# Covering a Methionine-Rich Face: A Minibinder for the Copper Chaperone PCu(A)C

## The surface to be covered

The binder covers a face of PCu(A)C, a copper chaperone from Gammaproteobacteria, built mostly from strands and edged by loops. Proteins of this family typically hold copper with methionine and histidine side chains. Every structure and outcome below is computed, and none has been tested at the bench.

Target sequence: MIGFSRFRVSTFLLVVLLASCVPAPEGPELTFEAAWIRAAPPGHGMTAGFGTLTNHGPDAIELVGFGSPTWADVSLHRTELVDGVSRMREVESLTVPADGSVELAPGGYHLMLMMPAGPAVPGDKVTVTMTTADGRTFLHEVPVERR

Starting binder sequence, 94 residues: QRRRIARRNARFAEFFHEAASMLSPEGREELIAYAKKNLKNFDALEEGDDTLYFMDVSPEDLERFREFLKEAAEKYPEFKKVLENFEEFLKELQ

Backbone model:
Amino acid sequence: MIGFSRFRVSTFLLVVLLASCVPAPEGPELTFEAAWIRAAPPGHGMTAGFGTLTNHGPDAIELVGFGSPTWADVSLHRTELVDGVSRMREVESLTVPADGSVELAPGGYHLMLMMPAGPAVPGDKVTVTMTTADGRTFLHEVPVERR
Amino acid sequence: QRRRIARRNARFAEFFHEAASMLSPEGREELIAYAKKNLKNFDALEEGDDTLYFMDVSPEDLERFREFLKEAAEKYPEFKKVLENFEEFLKELQ
């Protein structure tokens, strides 16, 4: 009985110790870095969001949905220059390359946020949700700023 | 209904952005002056070489804007194309 109990205890301890020795996760695979949402005073029904989406993983991430619990609609838009005319259009998806990033900046991609539940004042945080083609959801806490 | 309003505002902002880009500096000033006076919560964010426009629009605002474009097109030929594009925009909203 001593050898059997020792082997079972050692096996559980080894598994627990191995799990305890595994490095903690370094954070979410997709991050929204230097992100900000333009302040929207009371009564304003629309604003924009910017930042850098960084994929820390070995596989590309295809984003297909955008949202927030505090805004009625969130969409991704892209600005294009066509024959000297700037056109802004909603896009359905965005691919963030493996070990790469995509900037959301004026003249390119940006988020449009419509119909807030309340004012978006500097210092507030907005939860922005992003969903992938393979069914994952990423949440970002994005500061509201006066810029 | 809130989502429908949100989508109308976003679609009009897309139109406005393109219209402002199509116009000469003088025509753009006329367009923006109208918006500042007549559209609720009109604002602009200038960043680099781009400008994002924000506004709220009601159906009445859309009709008033159509009348503005008609008057502008009589005085400034470049607004004729903007008016044509707005007529198509209105059809797509219905």

The target's face has a greasy middle, with Met112, Met114 and Met115 near His77. Charged residues flank it: Asp73 and Glu90 on one side, Arg87 and Arg89 on another, and Arg38 near the loop that holds Gly43 and His44. In the starting model, the binder lays its first helix across the methionines and the charged flanks, while two short strands and the loop before them cover Arg38, Phe50 and the target's 43–45 loop. This design is the first running best.

## The first helix, its neighbouring strand and the loop

The first candidate carries two replacements in helix 1, Ala6→Gly and Ser21→Leu. In silico, the pair should greatly lower affinity for the target. In the running best, the binder's Ala6 sits against Met114 and Met115, and Ser21 touches Val85 and hydrogen-bonds to the backbone of Ser86. The new model settles on no reliable placement, so the new contacts cannot be read. Leucine cannot make serine's hydrogen bond, which may contribute, but the two effects cannot be separated. The starting design stays.

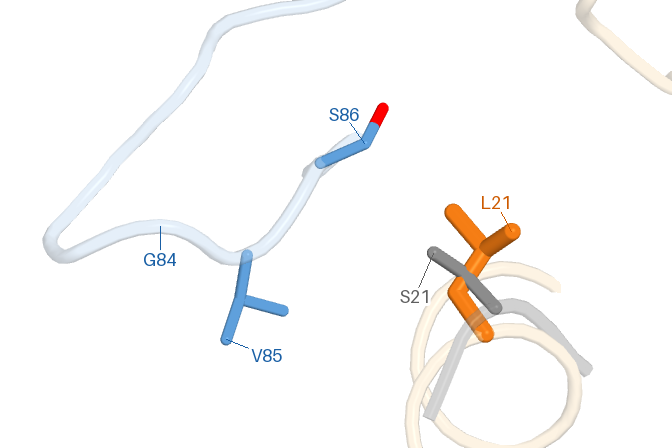
Close-up of Ser21→Leu with target residues Gly84, Val85 and Ser86; the old side chain is gray, the new one orange and the target's residues blue. In every panel, a dashed line is a polar contact in that particular model; only those that persist from model to model count as bonds in the text.

The next candidate combines His17→Gly in helix 1 with Tyr53→Leu in strand 2. The model renders the binder far less sticky toward the target. His17 hydrogen-bonds to Ser86 and lies against Arg87 and Met88, whereas Tyr53 only grazes Met46. Again the binder has no dependable position. Glycine has no side chain to replace histidine's contacts, a plausible part of the loss. The starting design remains the running best.

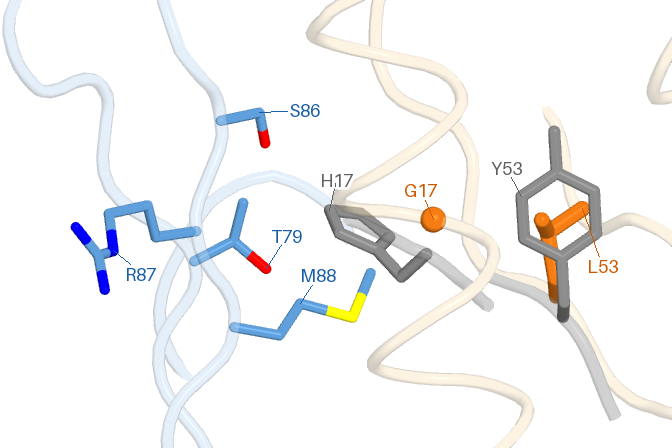
Close-up of His17→Gly and Tyr53→Leu with target residues Thr79, Ser86, Arg87 and Met88.

A single replacement follows in the loop, Asn41→Tyr. The predicted affinity it confers trails that of the running best by a wide margin. Asn41 hydrogen-bonds to the backbone of Gly43 and rests on His44. With tyrosine the modelled placement is too uncertain to interpret, though a bulky ring may simply be too large for a spot that holds a small polar side chain. Asparagine is kept.

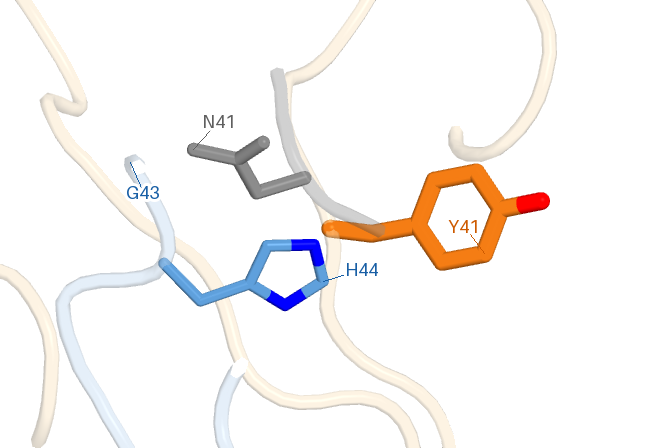
Close-up of Asn41→Tyr, laid onto the earlier design's pose, with target residues Gly43 and His44.

## The methionine-lined centre

Attention moves to the middle of helix 1 with Ala10→Leu. In silico, this replacement should raise affinity for the target. Alanine reaches only Met114; leucine touches His77, Met112 and Met114. The larger greasy side chain probably covers more of the greasy centre. Elsewhere, the binder's Arg11 gains a salt bridge with Glu90. This candidate becomes the running best.

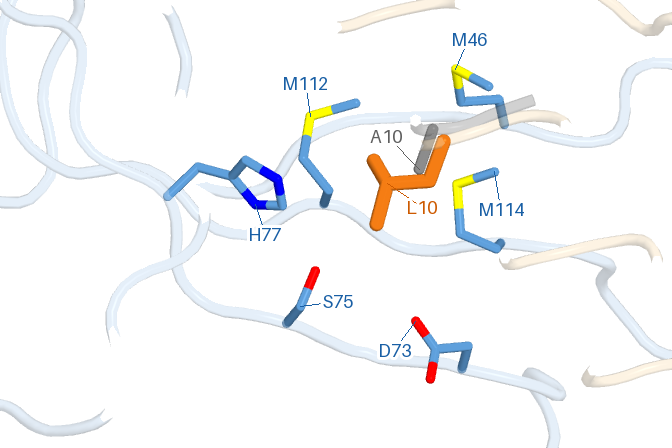
Close-up of Ala10→Leu with target residues Met46, Asp73, Ser75, His77, Met112 and Met114.

The same position is then changed again, Leu10→Phe. The model now renders the binder far less sticky toward the target. Phenylalanine still meets Met112 and Met114 but exchanges His77 for Asp73, and Arg11 loses its salt bridge with Glu90. The ring is likely too bulky here, since greasiness alone does not rescue it. Leucine stays.

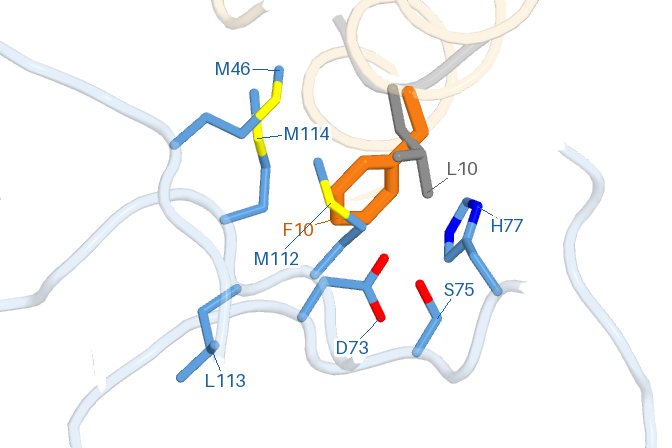
Close-up of Leu10→Phe with target residues Met46, Asp73, Ser75, His77, Met112, Leu113 and Met114.

In strand 2, Phe54→Tyr is tried. The affinity it confers is predicted to equal that of the running best, near enough. Phenylalanine touches Arg38, Met46, Thr47, Ala48 and Met112; tyrosine touches Gly45, Met46 and Met114. Asp43 loses its salt bridge with Arg38 but now meets His44. Gains and losses seem roughly to cancel, and the running best is unchanged.

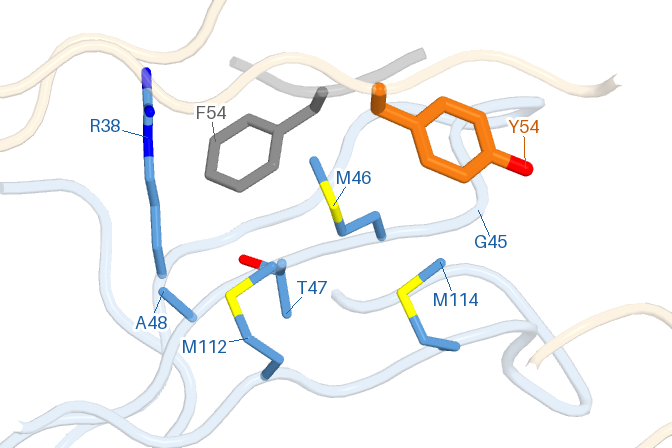
Close-up of Phe54→Tyr with target residues Arg38, Gly45, Met46, Thr47, Ala48, Met112 and Met114.

The next candidate pairs His17→Asn with Asn41→Tyr. In silico, the two together should greatly lower affinity for the target. The binder shifts, Asn17 merely brushes Met88, and Tyr41 merely brushes His44. The hydrogen bonds to Ser86 and Gly43 both disappear. Tyr41 also does badly alone, so it may account for much of this result; the share due to Asn17 is unknown. Neither replacement is carried forward.

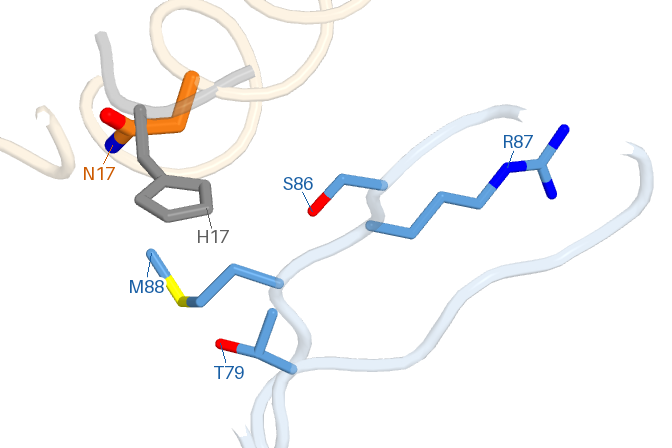
Close-up of His17→Asn with target residues Thr79, Ser86, Arg87 and Met88.

## From the helix's start to the strands

Ala6→Leu in helix 1 is now joined by Leu45→Asp in strand 1. The model renders the binder less sticky toward the target. Leu6 keeps alanine's neighbours, Met114 and Met115. Asp45 gains a salt bridge with Arg38 but gives up Phe50, and an acid is a poor partner for that greasy ring. Contacts from Arg2, Arg3 and Ile5 also vanish, so the blame cannot be divided. The running best stands.

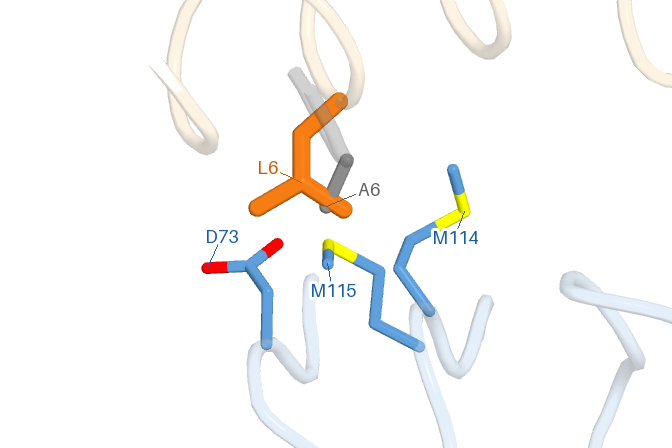
Close-up of Ala6→Leu with target residues Asp73, Met114 and Met115.

Arg3→Phe in helix 1 comes with Tyr53→Gly in strand 2. The affinity conferred by this pair is predicted to trail that of the running best by far. Arg3 forms a salt bridge with Asp73; Phe3 lies against Asp73 and Met115 but has no charge to offer the acid. Position 53 grazes Met46 both before and after. The lost charge pairing is a likely factor, though not an isolated one. Both replacements are dropped.

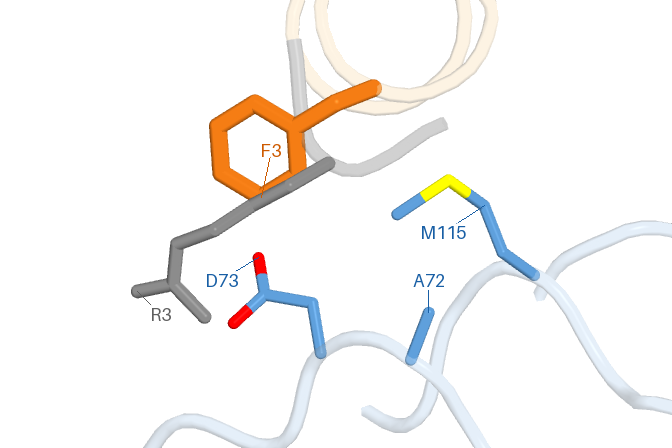
Close-up of Arg3→Phe with target residues Ala72, Asp73 and Met115.

Asp56→Pro lies in the loop after strand 2. In silico, it should not noticeably alter affinity for the target. Asp56 only skims Gly43 and Gly45, while Pro56 rests on His44. Little was at stake at this edge, which may be why little changes. The running best keeps aspartate.

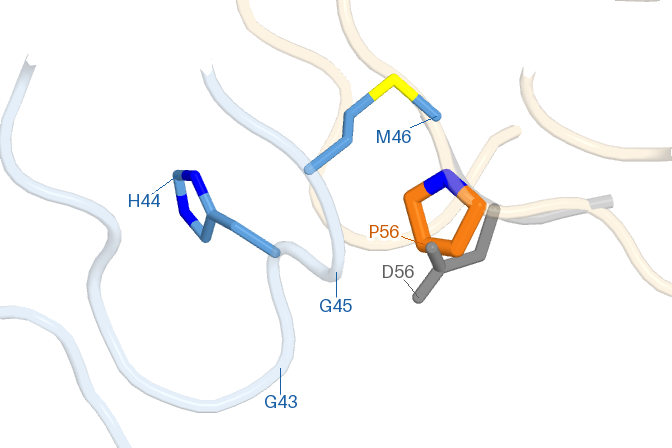
Close-up of Asp56→Pro with target residues Gly43, His44, Gly45 and Met46.

The following candidate has Glu18→Asp in helix 1 and Leu52→Pro in strand 2. The model renders the binder less sticky toward the target. Asp18 keeps its salt bridge with Arg89 but loses the one with Arg87, along with Val85. Pro52 leaves Phe50 and His110 for Met88. Aspartate's shorter reach may explain the first losses, but the pair cannot be untangled. Neither is kept.

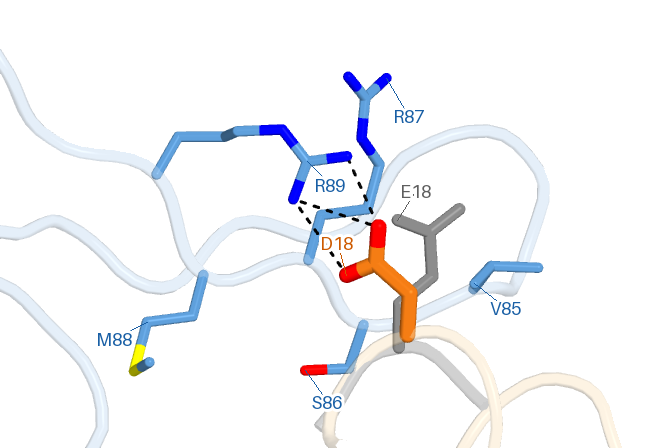
Close-up of Glu18→Asp with target residues Val85, Ser86, Arg87, Met88 and Arg89.

## The strand edge and the centre again

Lys40→Pro, in the loop, is paired with Asp43→Glu at the start of strand 1. The affinity conferred by this pair is predicted to exceed that of the running best. Position 40 has no steady contact with the target in either version. Asp43 pairs with Arg38, whereas Glu43 touches Pro41 and His44 and hydrogen-bonds to His44. Glutamate's longer side chain may help it reach the histidine, but proline's contribution is unresolved. Both replacements are carried forward.

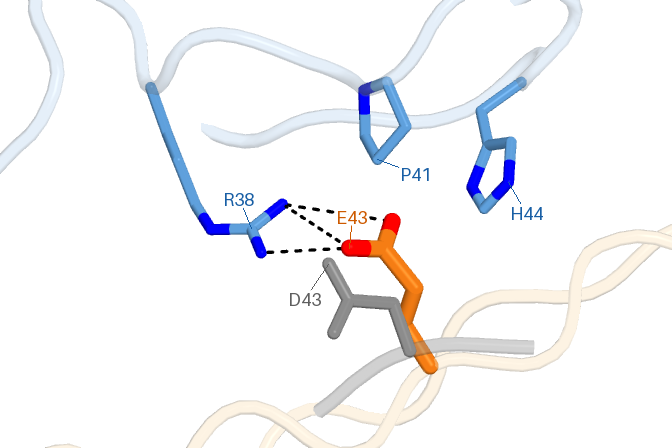
Close-up of Asp43→Glu with target residues Arg38, Pro41 and His44.

Helix 1 next receives Leu10→Thr and His17→Gln. In silico, the pair should lower affinity for the target. Thr10 only skims Met46, His77 and Met114. Gln17 preserves the hydrogen bond to Ser86 but loses the packing against Arg87 and Met88. Threonine is smaller and more polar than leucine, a likely handicap among methionines, though glutamine may share the cost. Leucine and histidine remain.

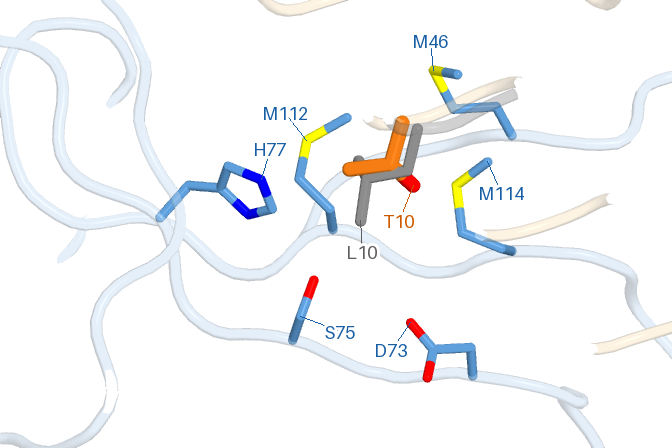
Close-up of Leu10→Thr with target residues Met46, Asp73, Ser75, His77, Met112 and Met114.

Phe54→Met in strand 2 comes with Arg64→Lys in helix 3. The model renders the binder stickier toward the target. Met54 touches the same residues as Phe54 did: Met46, Thr47 and Met112. Position 64 has no steady target contact before or after. Elsewhere, Arg3 gains Met115 and Leu45 gains Trp36, while Arg2 loses its hydrogen bond to Met115's backbone. These contacts do not clearly explain the gain or assign it to one replacement. The pair joins the running best.

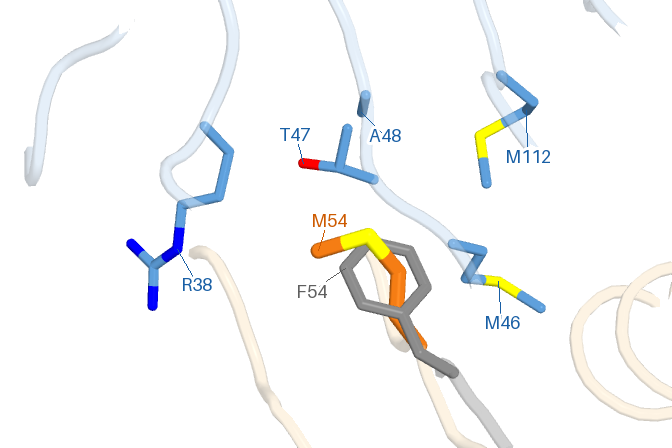
Close-up of Phe54→Met with target residues Arg38, Met46, Thr47, Ala48 and Met112.

## The acidic flank, the loop and the centre

Arg3→Lys is tested alone. The affinity it confers is predicted to trail that of the running best by a wide margin. Arg3 pairs with Asp73, hydrogen-bonds to the backbone of Ala72 and lies along Met115. Lys3 keeps only the salt bridge. Positive charge by itself therefore seems insufficient here. Arginine stays.

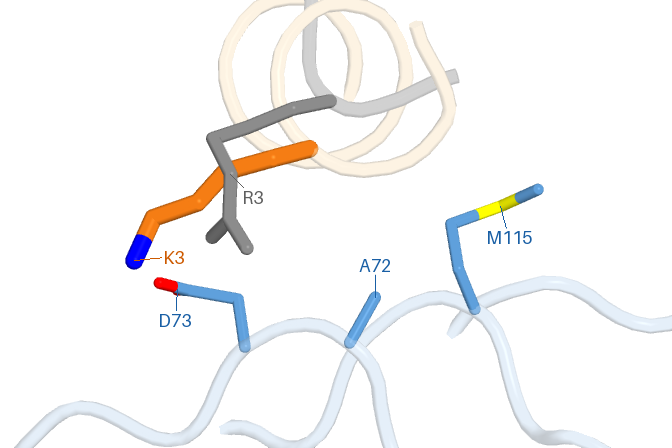
Close-up of Arg3→Lys with target residues Ala72, Asp73 and Met115.

Arg3→Lys returns, now with Asn41→Glu in the loop. In silico, this pair too should greatly lower affinity for the target. Lys3 only grazes Ala72 and Asp73. Glu41 still hydrogen-bonds to His44 but loses the bond to Gly43's backbone, and Glu43 loses its own bond to His44. Since Lys3 alone fares very poorly, it may account for much of the drop; the effect of Glu41 cannot be isolated. The running best is unchanged.

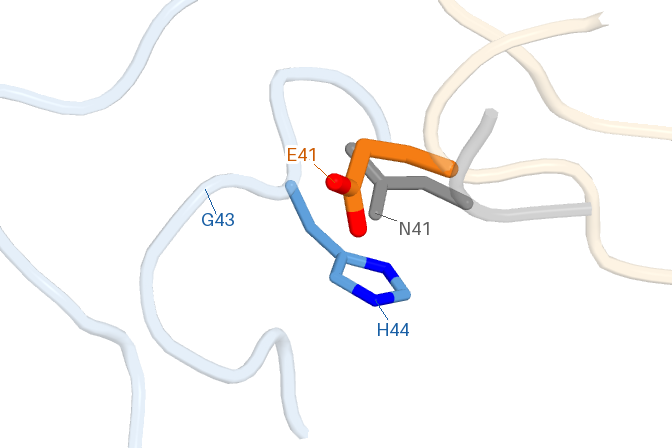
Close-up of Asn41→Glu with target residues Gly43 and His44.

Finally, Leu10→Ala restores the starting residue at the helix's centre. The model renders the binder far less sticky toward the target. Alanine holds on to Met114 but loses His77 and Met112, and Arg3 loses both its salt bridge with Asp73 and its contact with Met115. The small side chain probably leaves the greasy centre poorly covered. Leucine is retained.

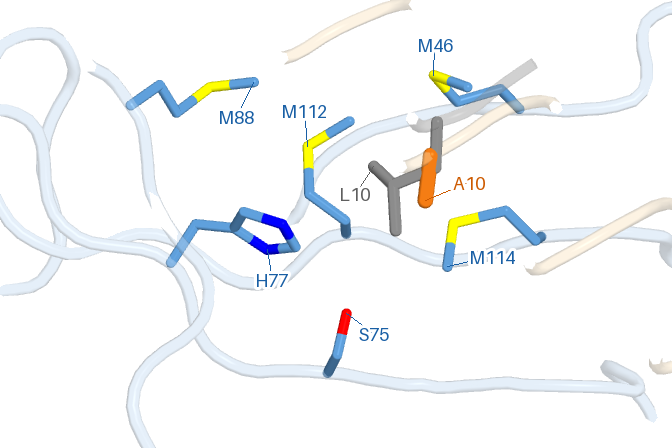
Close-up of Leu10→Ala with target residues Met46, Ser75, His77, Met88, Met112 and Met114.

The overall best is therefore the running best that carries Ala10→Leu, Lys40→Pro, Asp43→Glu, Phe54→Met and Arg64→Lys. It is predicted to bind far better than the starting design.

Final binder sequence: QRRRIARRNLRFAEFFHEAASMLSPEGREELIAYAKKNLPNFEALEEGDDTLYMMDVSPEDLEKFREFLKEAAEKYPEFKKVLENFEEFLKELQ

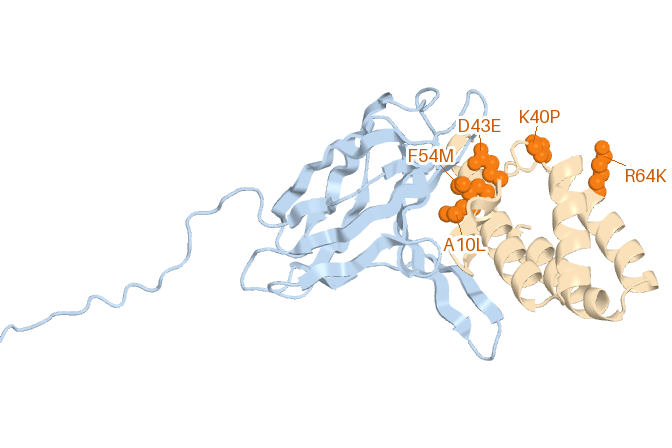
The whole final complex, with the target pale blue, the binder pale orange and the side chains that differ from the start shown as orange spheres.

## What this target wants from a binder

The predictions favor a medium-sized, greasy side chain at binder position 10, over His77, Met112 and Met114. This is the best-supported lesson: leucine outperforms alanine and phenylalanine in single replacements, and threonine falls short in a pair.

At position 3, they favor arginine, which serves Asp73, Ala72 and Met115 together. Lysine does much worse alone, and phenylalanine does much worse in a pair. At position 41, asparagine suits Gly43 and His44; tyrosine is strongly disfavored, while glutamate has been seen only beside a harmful partner.

Other advice is more tentative. Histidine at 17 is worth keeping near Ser86, Arg87 and Met88, since glycine, asparagine and glutamine all appear in losing pairs. Glutamate at 18, facing Arg87 and Arg89, and leucines at 45 and 52, near Phe50, also look sensible to keep. Glutamate at 43, near Arg38 and His44, and methionine at 54, near Met46 and Met112, each belong to a favored pair, but neither is proven alone. Tyrosine at 54 and proline at 56 make little predicted difference.

What the predictions advise against is an oversized ring or an undersized side chain at the methionine-lined centre, the loss of arginine beside Asp73, and a bulky ring in the loop facing Gly43.